Target, profilin from Salmonella enterica: MQHVDIRSQIITGAWEIDSDMKFCELHGDVAEVFNDATKSFVGVKYSPVLYVGKQVVSGCNYMFVCKQILSTEHKDTHVVKMVVYKPVAGKAEILSVEQLL

Starting nanobody: QVQLVESGGGLVQAGGSLRLSCTASGYISSILRMAWYRQAPGKERELVAAIFRSGITLYADSVKGRFTISRDNTKNTVSLQMDSLKPEDTAVYYCNARALNERTYLTEPFWGQGTQVTVSS

Predicted structure:
Amino acid sequence: MQHVDIRSQIITGAWEIDSDMKFCELHGDVAEVFNDATKSFVGVKYSPVLYVGKQVVSGCNYMFVCKQILSTEHKDTHVVKMVVYKPVAGKAEILSVEQLL
Amino acid sequence: QVQLVESGGGLVQAGGSLRLSCTASGYISSILRMAWYRQAPGKERELVAAIFRSGITLYADSVKGRFTISRDNTKNTVSLQMDSLKPEDTAVYYCNARALNERTYLTEPFWGQGTQVTVSS
């Protein structure tokens, strides 16, 4: 991955791509953010496929590609783009879930 | 389906106050977050403030300390108290809801039609 322009990372609202992203691996605070946002759902399970990057706001937005597995008879499965908002203090919250496949 | 109706906009002198209200109707049990956005002429629509179902709030830096978002105890109504208004706050203010579709568990955005706020110097 090319070196990211440091000025783009300073601008509020710019997305910073994780140049070291790896399939099916979440590490450290990103894993905690994902688990905090997703662990309490009934009727659906989200399994992370890729952490894409973050966007600094008052706190941080985190973008993921996930499997979405519904608790239906046939366990309907989709690929979704999920954005999670993590405030400076407090619980991570799902901001959006959009179907990709 | 969620429908949003804004109210409370108008003309005010700099330093004054306004209170915006947004009432949601329809399938409201699925709302995850309600928010206020604004759009000034020639600018992109920007987030002003948001409140999550959990009660967590967030604010744009430009309004922090001057604006307060709150949820009505009767549910489905979110208010934006705007104090110490500046001419730069002049914009159309839009109520937004993000709701989780109960069948698909995907999020859908819903928007109001907007209410004009004009702050004269």

The site lay mainly on the target's strands. Nanobody CDR3 ran along target L95 to Q99 and reached F41, V44 and L70, while CDR2 met Y85 and E93, and CDR1 touched L95. Residues are numbered sequentially along each chain, not by an antibody scheme. All structures and binding effects described here were computed, not measured.

## Step 1: position 107

The first mutation was T107->N in CDR3. Threonine packed on target S96 and V97 and hydrogen-bonded to the V97 backbone, partly through its own main chain. Predicted binding was essentially unchanged, and the starting design remained the current lead.

Asparagine, also compact and polar, kept these contacts and added a hydrogen bond to S96. The pose shifted, however, and binder L106 lost target V97, perhaps cancelling the gain.

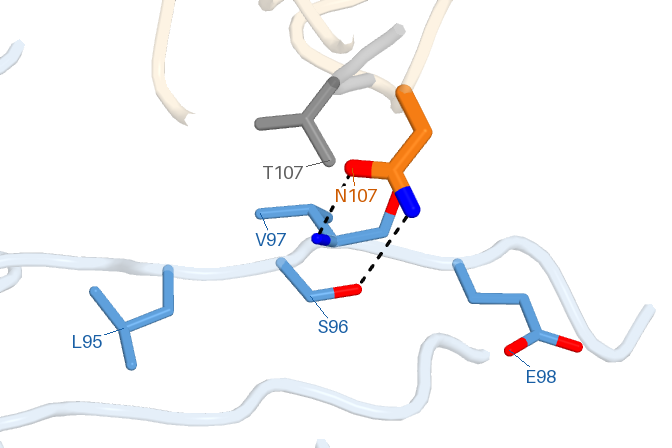
T107->N near target S96 and V97, with the old side chain gray, the new one orange and target residues blue. The close-ups each come from a single predicted structure, whose polar contacts are dashed; the text counts only contacts that most of the models share.

## Step 2: positions 56 and 105

I56->Y in CDR2 came with Y105->P in CDR3. Isoleucine rested on target P87, while tyrosine lay against G43, V44 and L70 and made backbone hydrogen bonds to Y46 and Q68. The pair was predicted to be severely damaging.

No reliable pose emerged. Proline lacks both an aromatic ring and a backbone NH, making it a plausible cause, though position 56 may have contributed.

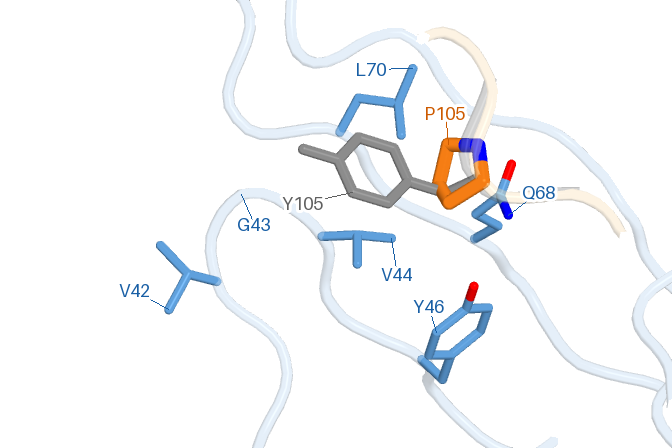
Y105->P beside target G43, V44, Y46, Q68 and L70.

## Step 3: positions 54, 59 and 106

S54->T and Y59->F in CDR2 joined L106->W in CDR3. Serine hydrogen-bonded to target E93, tyrosine had no steady partner, and leucine packed against V97 and Q99. The modelled interaction got weaker.

The variant could not be placed with confidence. Tryptophan may have been too bulky, but its effect was not isolated.

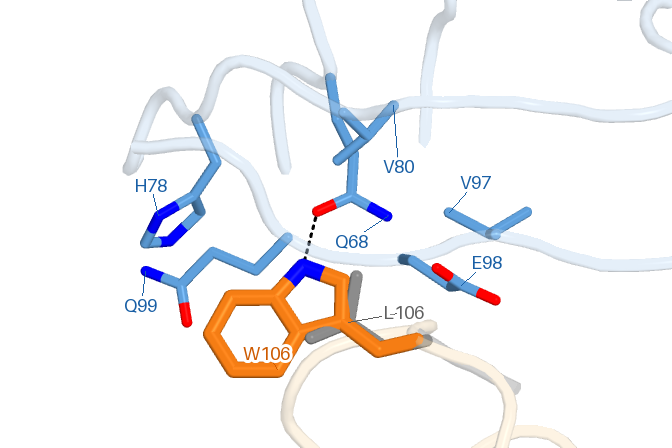
L106->W near target V80, V97 and Q99.

## Step 4: position 105

Y105->S replaced the ring covering target G43, V44 and L70. This was expected to reduce affinity.

The pose became uncertain. Serine can offer the same backbone hydrogen bonds, so the loss suggested that this largely nonpolar patch also needed a substantial side chain.

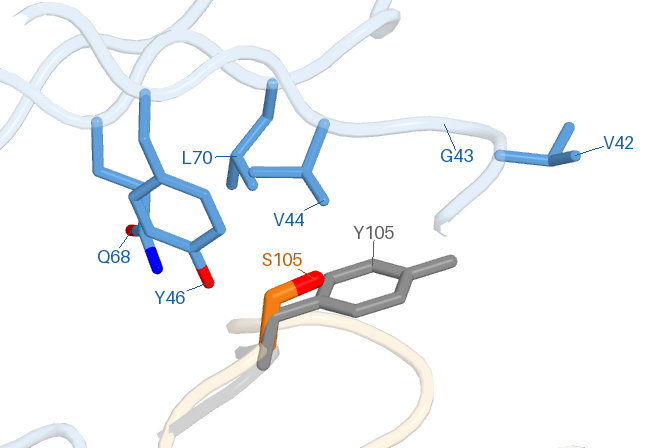
Y105->S near target G43, V44 and L70.

## Step 5: position 107

T107->F altered the residue paired with the backbone of target V97. Predicted binding was sharply reduced.

No dependable complex resulted. Phenylalanine cannot hydrogen-bond through its side chain, and its ring probably crowded the closely paired backbones.

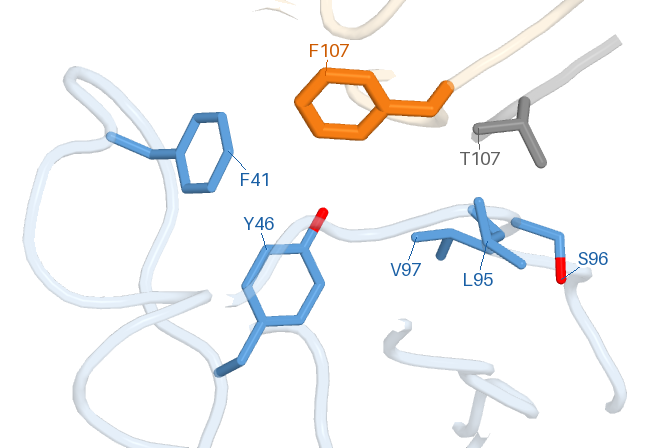
T107->F beside target L95, S96 and V97.

## Step 6: positions 58, 106 and 107

L58->K in CDR2 accompanied L106->F and T107->D. The original residues contacted, respectively, target Y85, the V97/Q99 pair and the S96/V97 pair. The modelled interaction became much weaker.

The binding arrangement was unresolved. Two new charges at packed positions may have been costly, as may the larger ring.

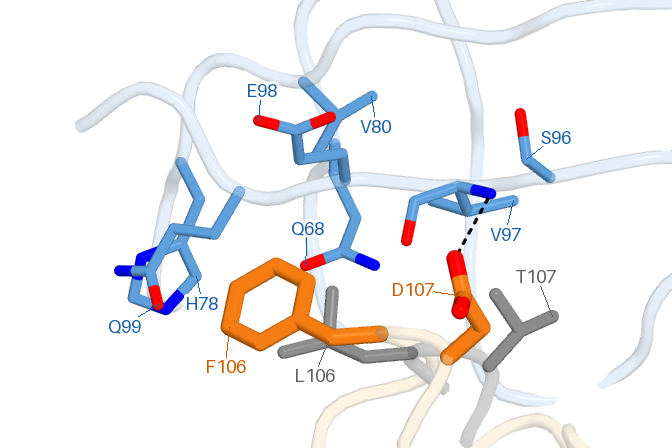
L106->F and T107->D near target S96, V97 and Q99.

## Step 7: positions 32 and 105

L32->I in CDR1 was paired with Y105->F. Leucine only grazed target I94, and tyrosine covered G43, V44 and L70. The pair was predicted to be advantageous and became the current lead.

Both positions kept their contacts, including the backbone bonds from 105 to target Y46 and Q68, so the contacts did not explain the gain. The tyrosine hydroxyl appeared dispensable, but neither mutation could be credited alone.

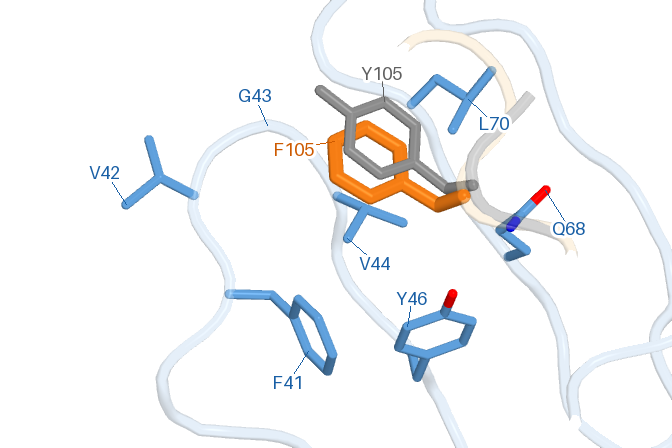
Y105->F near target G43, V44, Y46, Q68 and L70.

## Step 8: position 33

R33->Y changed a CDR1 arginine that leaned on target L95. The mutation was expected to enhance affinity and was carried forward.

Tyrosine still packed on L95 and added a hydrogen bond to its backbone, while binder R98 gained a salt bridge with target E98. A neutral ring with a polar tip probably suited both the greasy side chain and the polar backbone of L95.

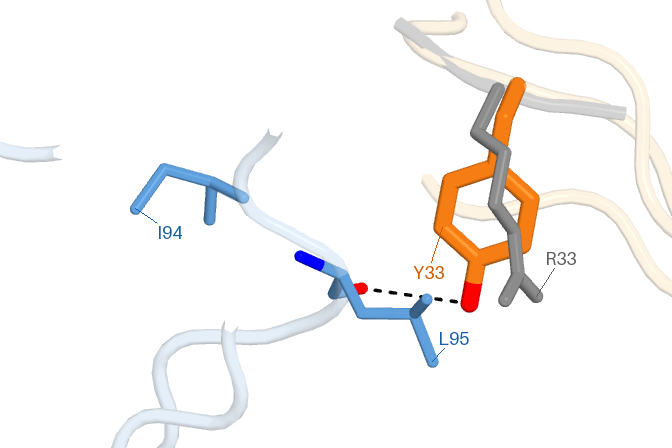
R33->Y beside target I94 and L95.

## Step 9: position 107

T107->R replaced the threonine bonded to target V97. Predicted binding fell steeply.

The nanobody adopted a different pose, with arginine against target S40. The long, charged side chain probably could not fit the original backbone pairing.

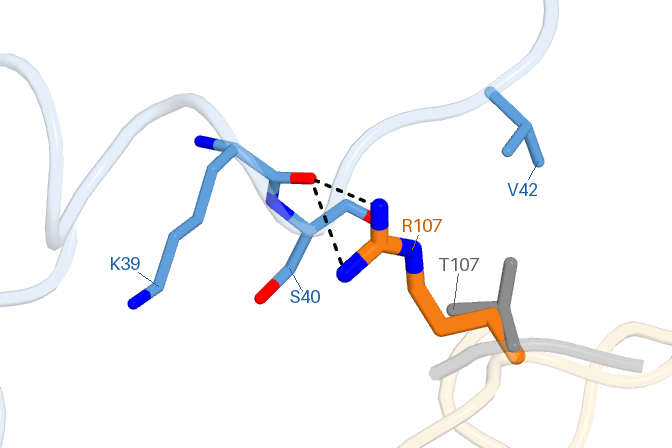
T107->R near target K39, S40 and V42, with the earlier binder superimposed on the variant's pose.

## Step 10: positions 56, 59 and 98

I56->A and Y59->F were combined with R98->V in CDR3. In the current lead, isoleucine touched target Y85, P87 and E93, and the tyrosine backbone hydrogen-bonded to S58. Arginine bonded to the L95 backbone, packed on S96 and formed the salt bridge with E98. The modelled interaction got stronger, and this variant became the current lead.

Alanine merely brushed E93 and valine L95, while phenylalanine kept the bonds to S58. Binder L100 gained packing on target F41, and binder D61 lost V57. Smaller side chains may have let the loops settle, but the contacts offered no clear explanation. The salt bridge was evidently not essential.

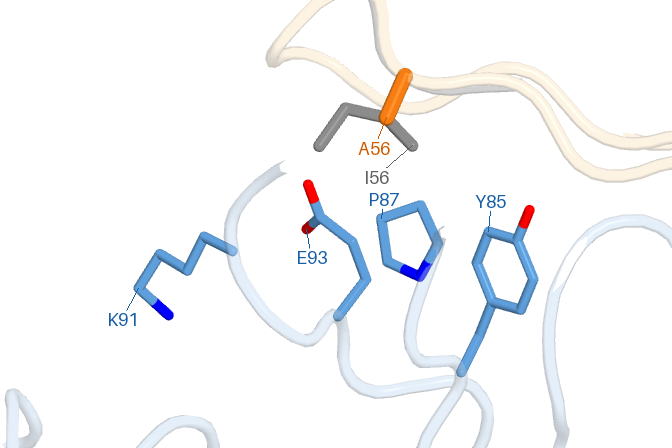
I56->A near target Y85, P87 and E93.

## Step 11: positions 32, 58 and 100

I32->K, L58->M and L100->T touched all three CDRs. Binder I32 now packed on target I94, L58 on V57, Y85 and L95, and L100 on F41. Together the mutations were expected to reduce affinity greatly.

In a different pose, lysine bonded to the backbones of target D36 and A92, methionine met V44, and threonine had no stable contact. Making two hydrophobic contact residues polar may have undermined the original fit.

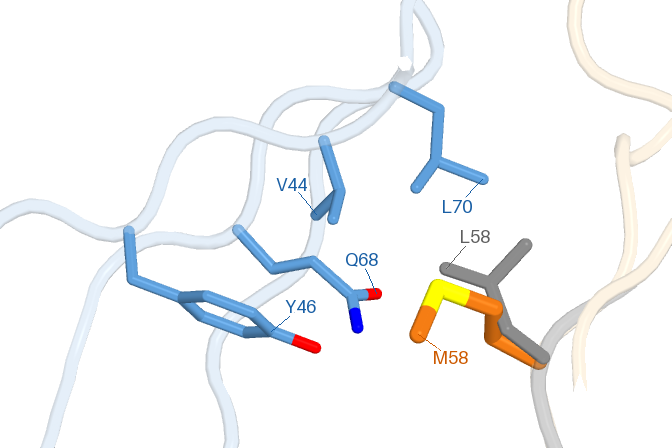
L58->M near target V44, Y46 and L70, with the earlier binder superimposed on the variant's pose.

## Step 12: positions 58, 59 and 107

L58->I, F59->L and T107->I changed residues contacting, respectively, the target's V57/Y85/L95 cluster, S58 and the S96/V97 pair. The combination was predicted to be highly damaging.

No trustworthy pose was found. Isoleucine at 107 preserved threonine's branching but removed its hydroxyl, one possible cause among three.

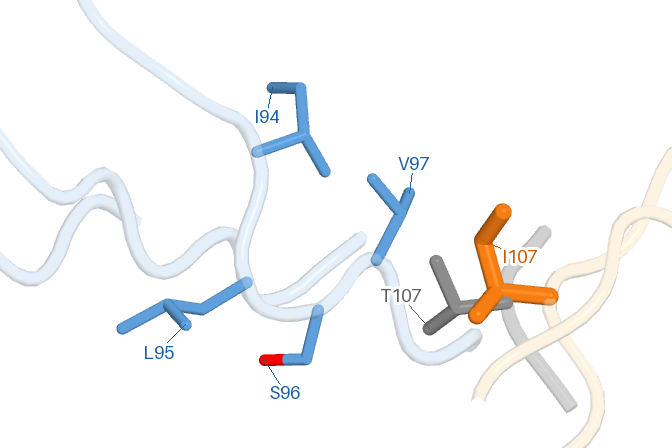
T107->I near target S96 and V97, with the variant superimposed on the earlier design's pose.

## Step 13: position 58

L58->H replaced the leucine nestled among target V57, Y85 and L95. Predicted binding was reduced.

Histidine kept V57 and Y85 but lost L95. Binder I32 also lost target I94, and binder F59 its bond to the S58 backbone. The flat, polar ring probably filled this hydrophobic cluster less well.

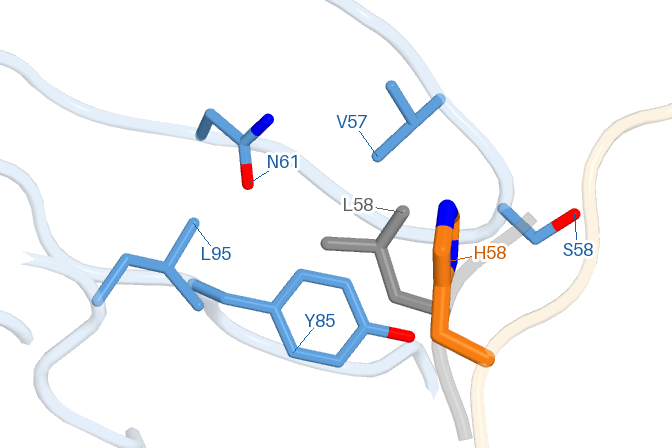
L58->H among target V57, Y85 and L95.

## Step 14: positions 52 and 58

F52->N and L58->E both lay in CDR2. Both original residues packed on target Y85 and L95, with phenylalanine also reaching E93 and leucine V57. The modelled interaction weakened greatly.

Asparagine hydrogen-bonded to target E93 and glutamate to S58, but the pose shifted and binder I32, Y33 and S54 each lost a contact. The new polar bonds apparently could not replace the hydrophobic packing.

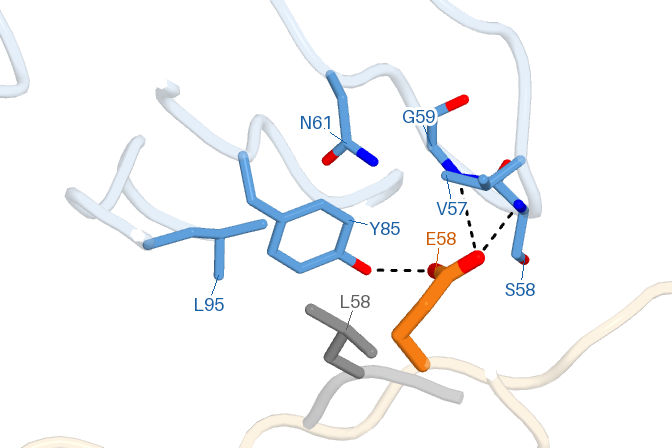
L58->E near target V57, S58, Y85 and L95.

## Step 15: positions 33 and 107

Y33->V and T107->L replaced residues hydrogen-bonded to the backbones of target L95 and V97, respectively. A large loss of affinity was predicted.

The nanobody's placement was uncertain. Both mutations removed a hydroxyl, which may have loosened the hold on this strand.

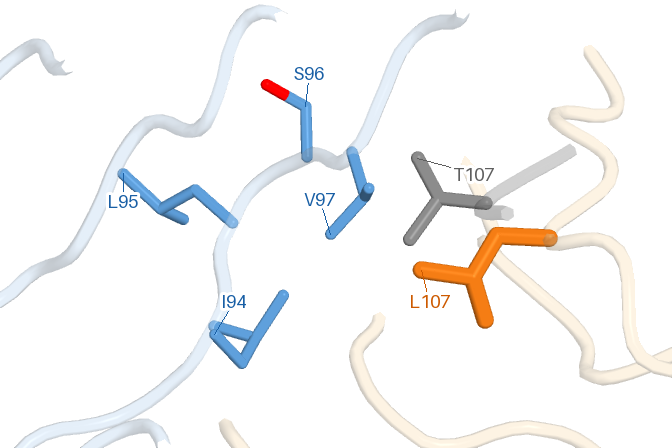
T107->L near target S96 and V97, with the variant superimposed on the earlier design's pose.

## Step 16: positions 58 and 105

L58->W was paired with F105->L. Leucine contacted target V57, Y85 and L95, while phenylalanine now spanned F41, G43, V44 and L70. Predicted binding was greatly reduced.

Tryptophan packed only on Y85, and the new leucine only on V44, although its backbone bonds survived. Binder F59 lost its bonds to target S58, and binder K64 gained one. Both replacements were hydrophobic, so shape probably mattered.

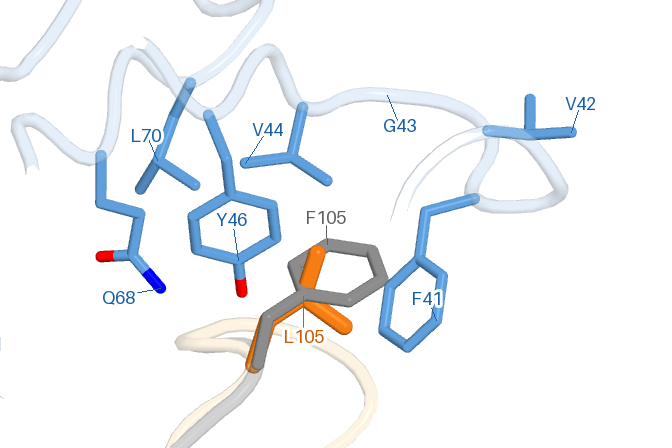
F105->L near target F41, G43, V44 and L70.

## The resulting design

The best design came from step 10 and carried L32->I, R33->Y, I56->A, Y59->F, R98->V and Y105->F. Its predicted binding was far better than at the start, with a confidently modelled interface.

Final nanobody: QVQLVESGGGLVQAGGSLRLSCTASGYISSIIYMAWYRQAPGKERELVAAIFRSGATLFADSVKGRFTISRDNTKNTVSLQMDSLKPEDTAVYYCNAVALNERTFLTEPFWGQGTQVTVSS

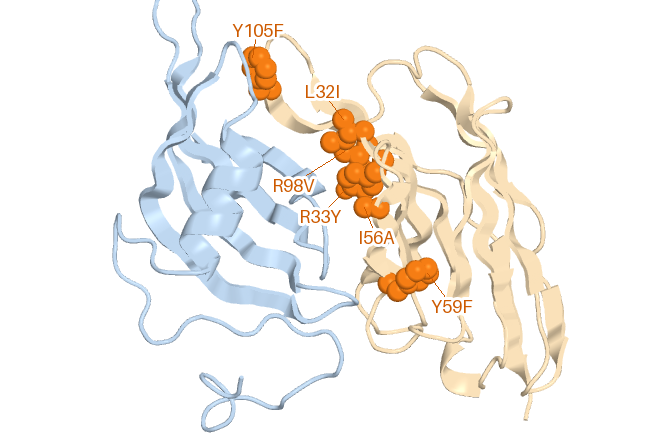
The final complex, with the target pale blue, the binder pale orange and the mutated side chains as orange spheres.

The predictions favored two hydrophobic anchors: binder F52 and L58 around target Y85 and L95, and an aromatic ring at binder 105 over target F41, G43, V44 and L70. Binder I32, L100 and L106 added packing, and backbone bonds from binder 59 and 105 helped position the loops.

Along the target's L95 to V97 strand, they favored tyrosine at binder 33 and a compact, neutral, polar residue at 107, either threonine or asparagine. Small side chains at 56 and 98 were acceptable together. The predictions argued against bulk or charge at 107, loss of the ring at 105, and replacement of L58, although many of those substitutions were tested only in combination.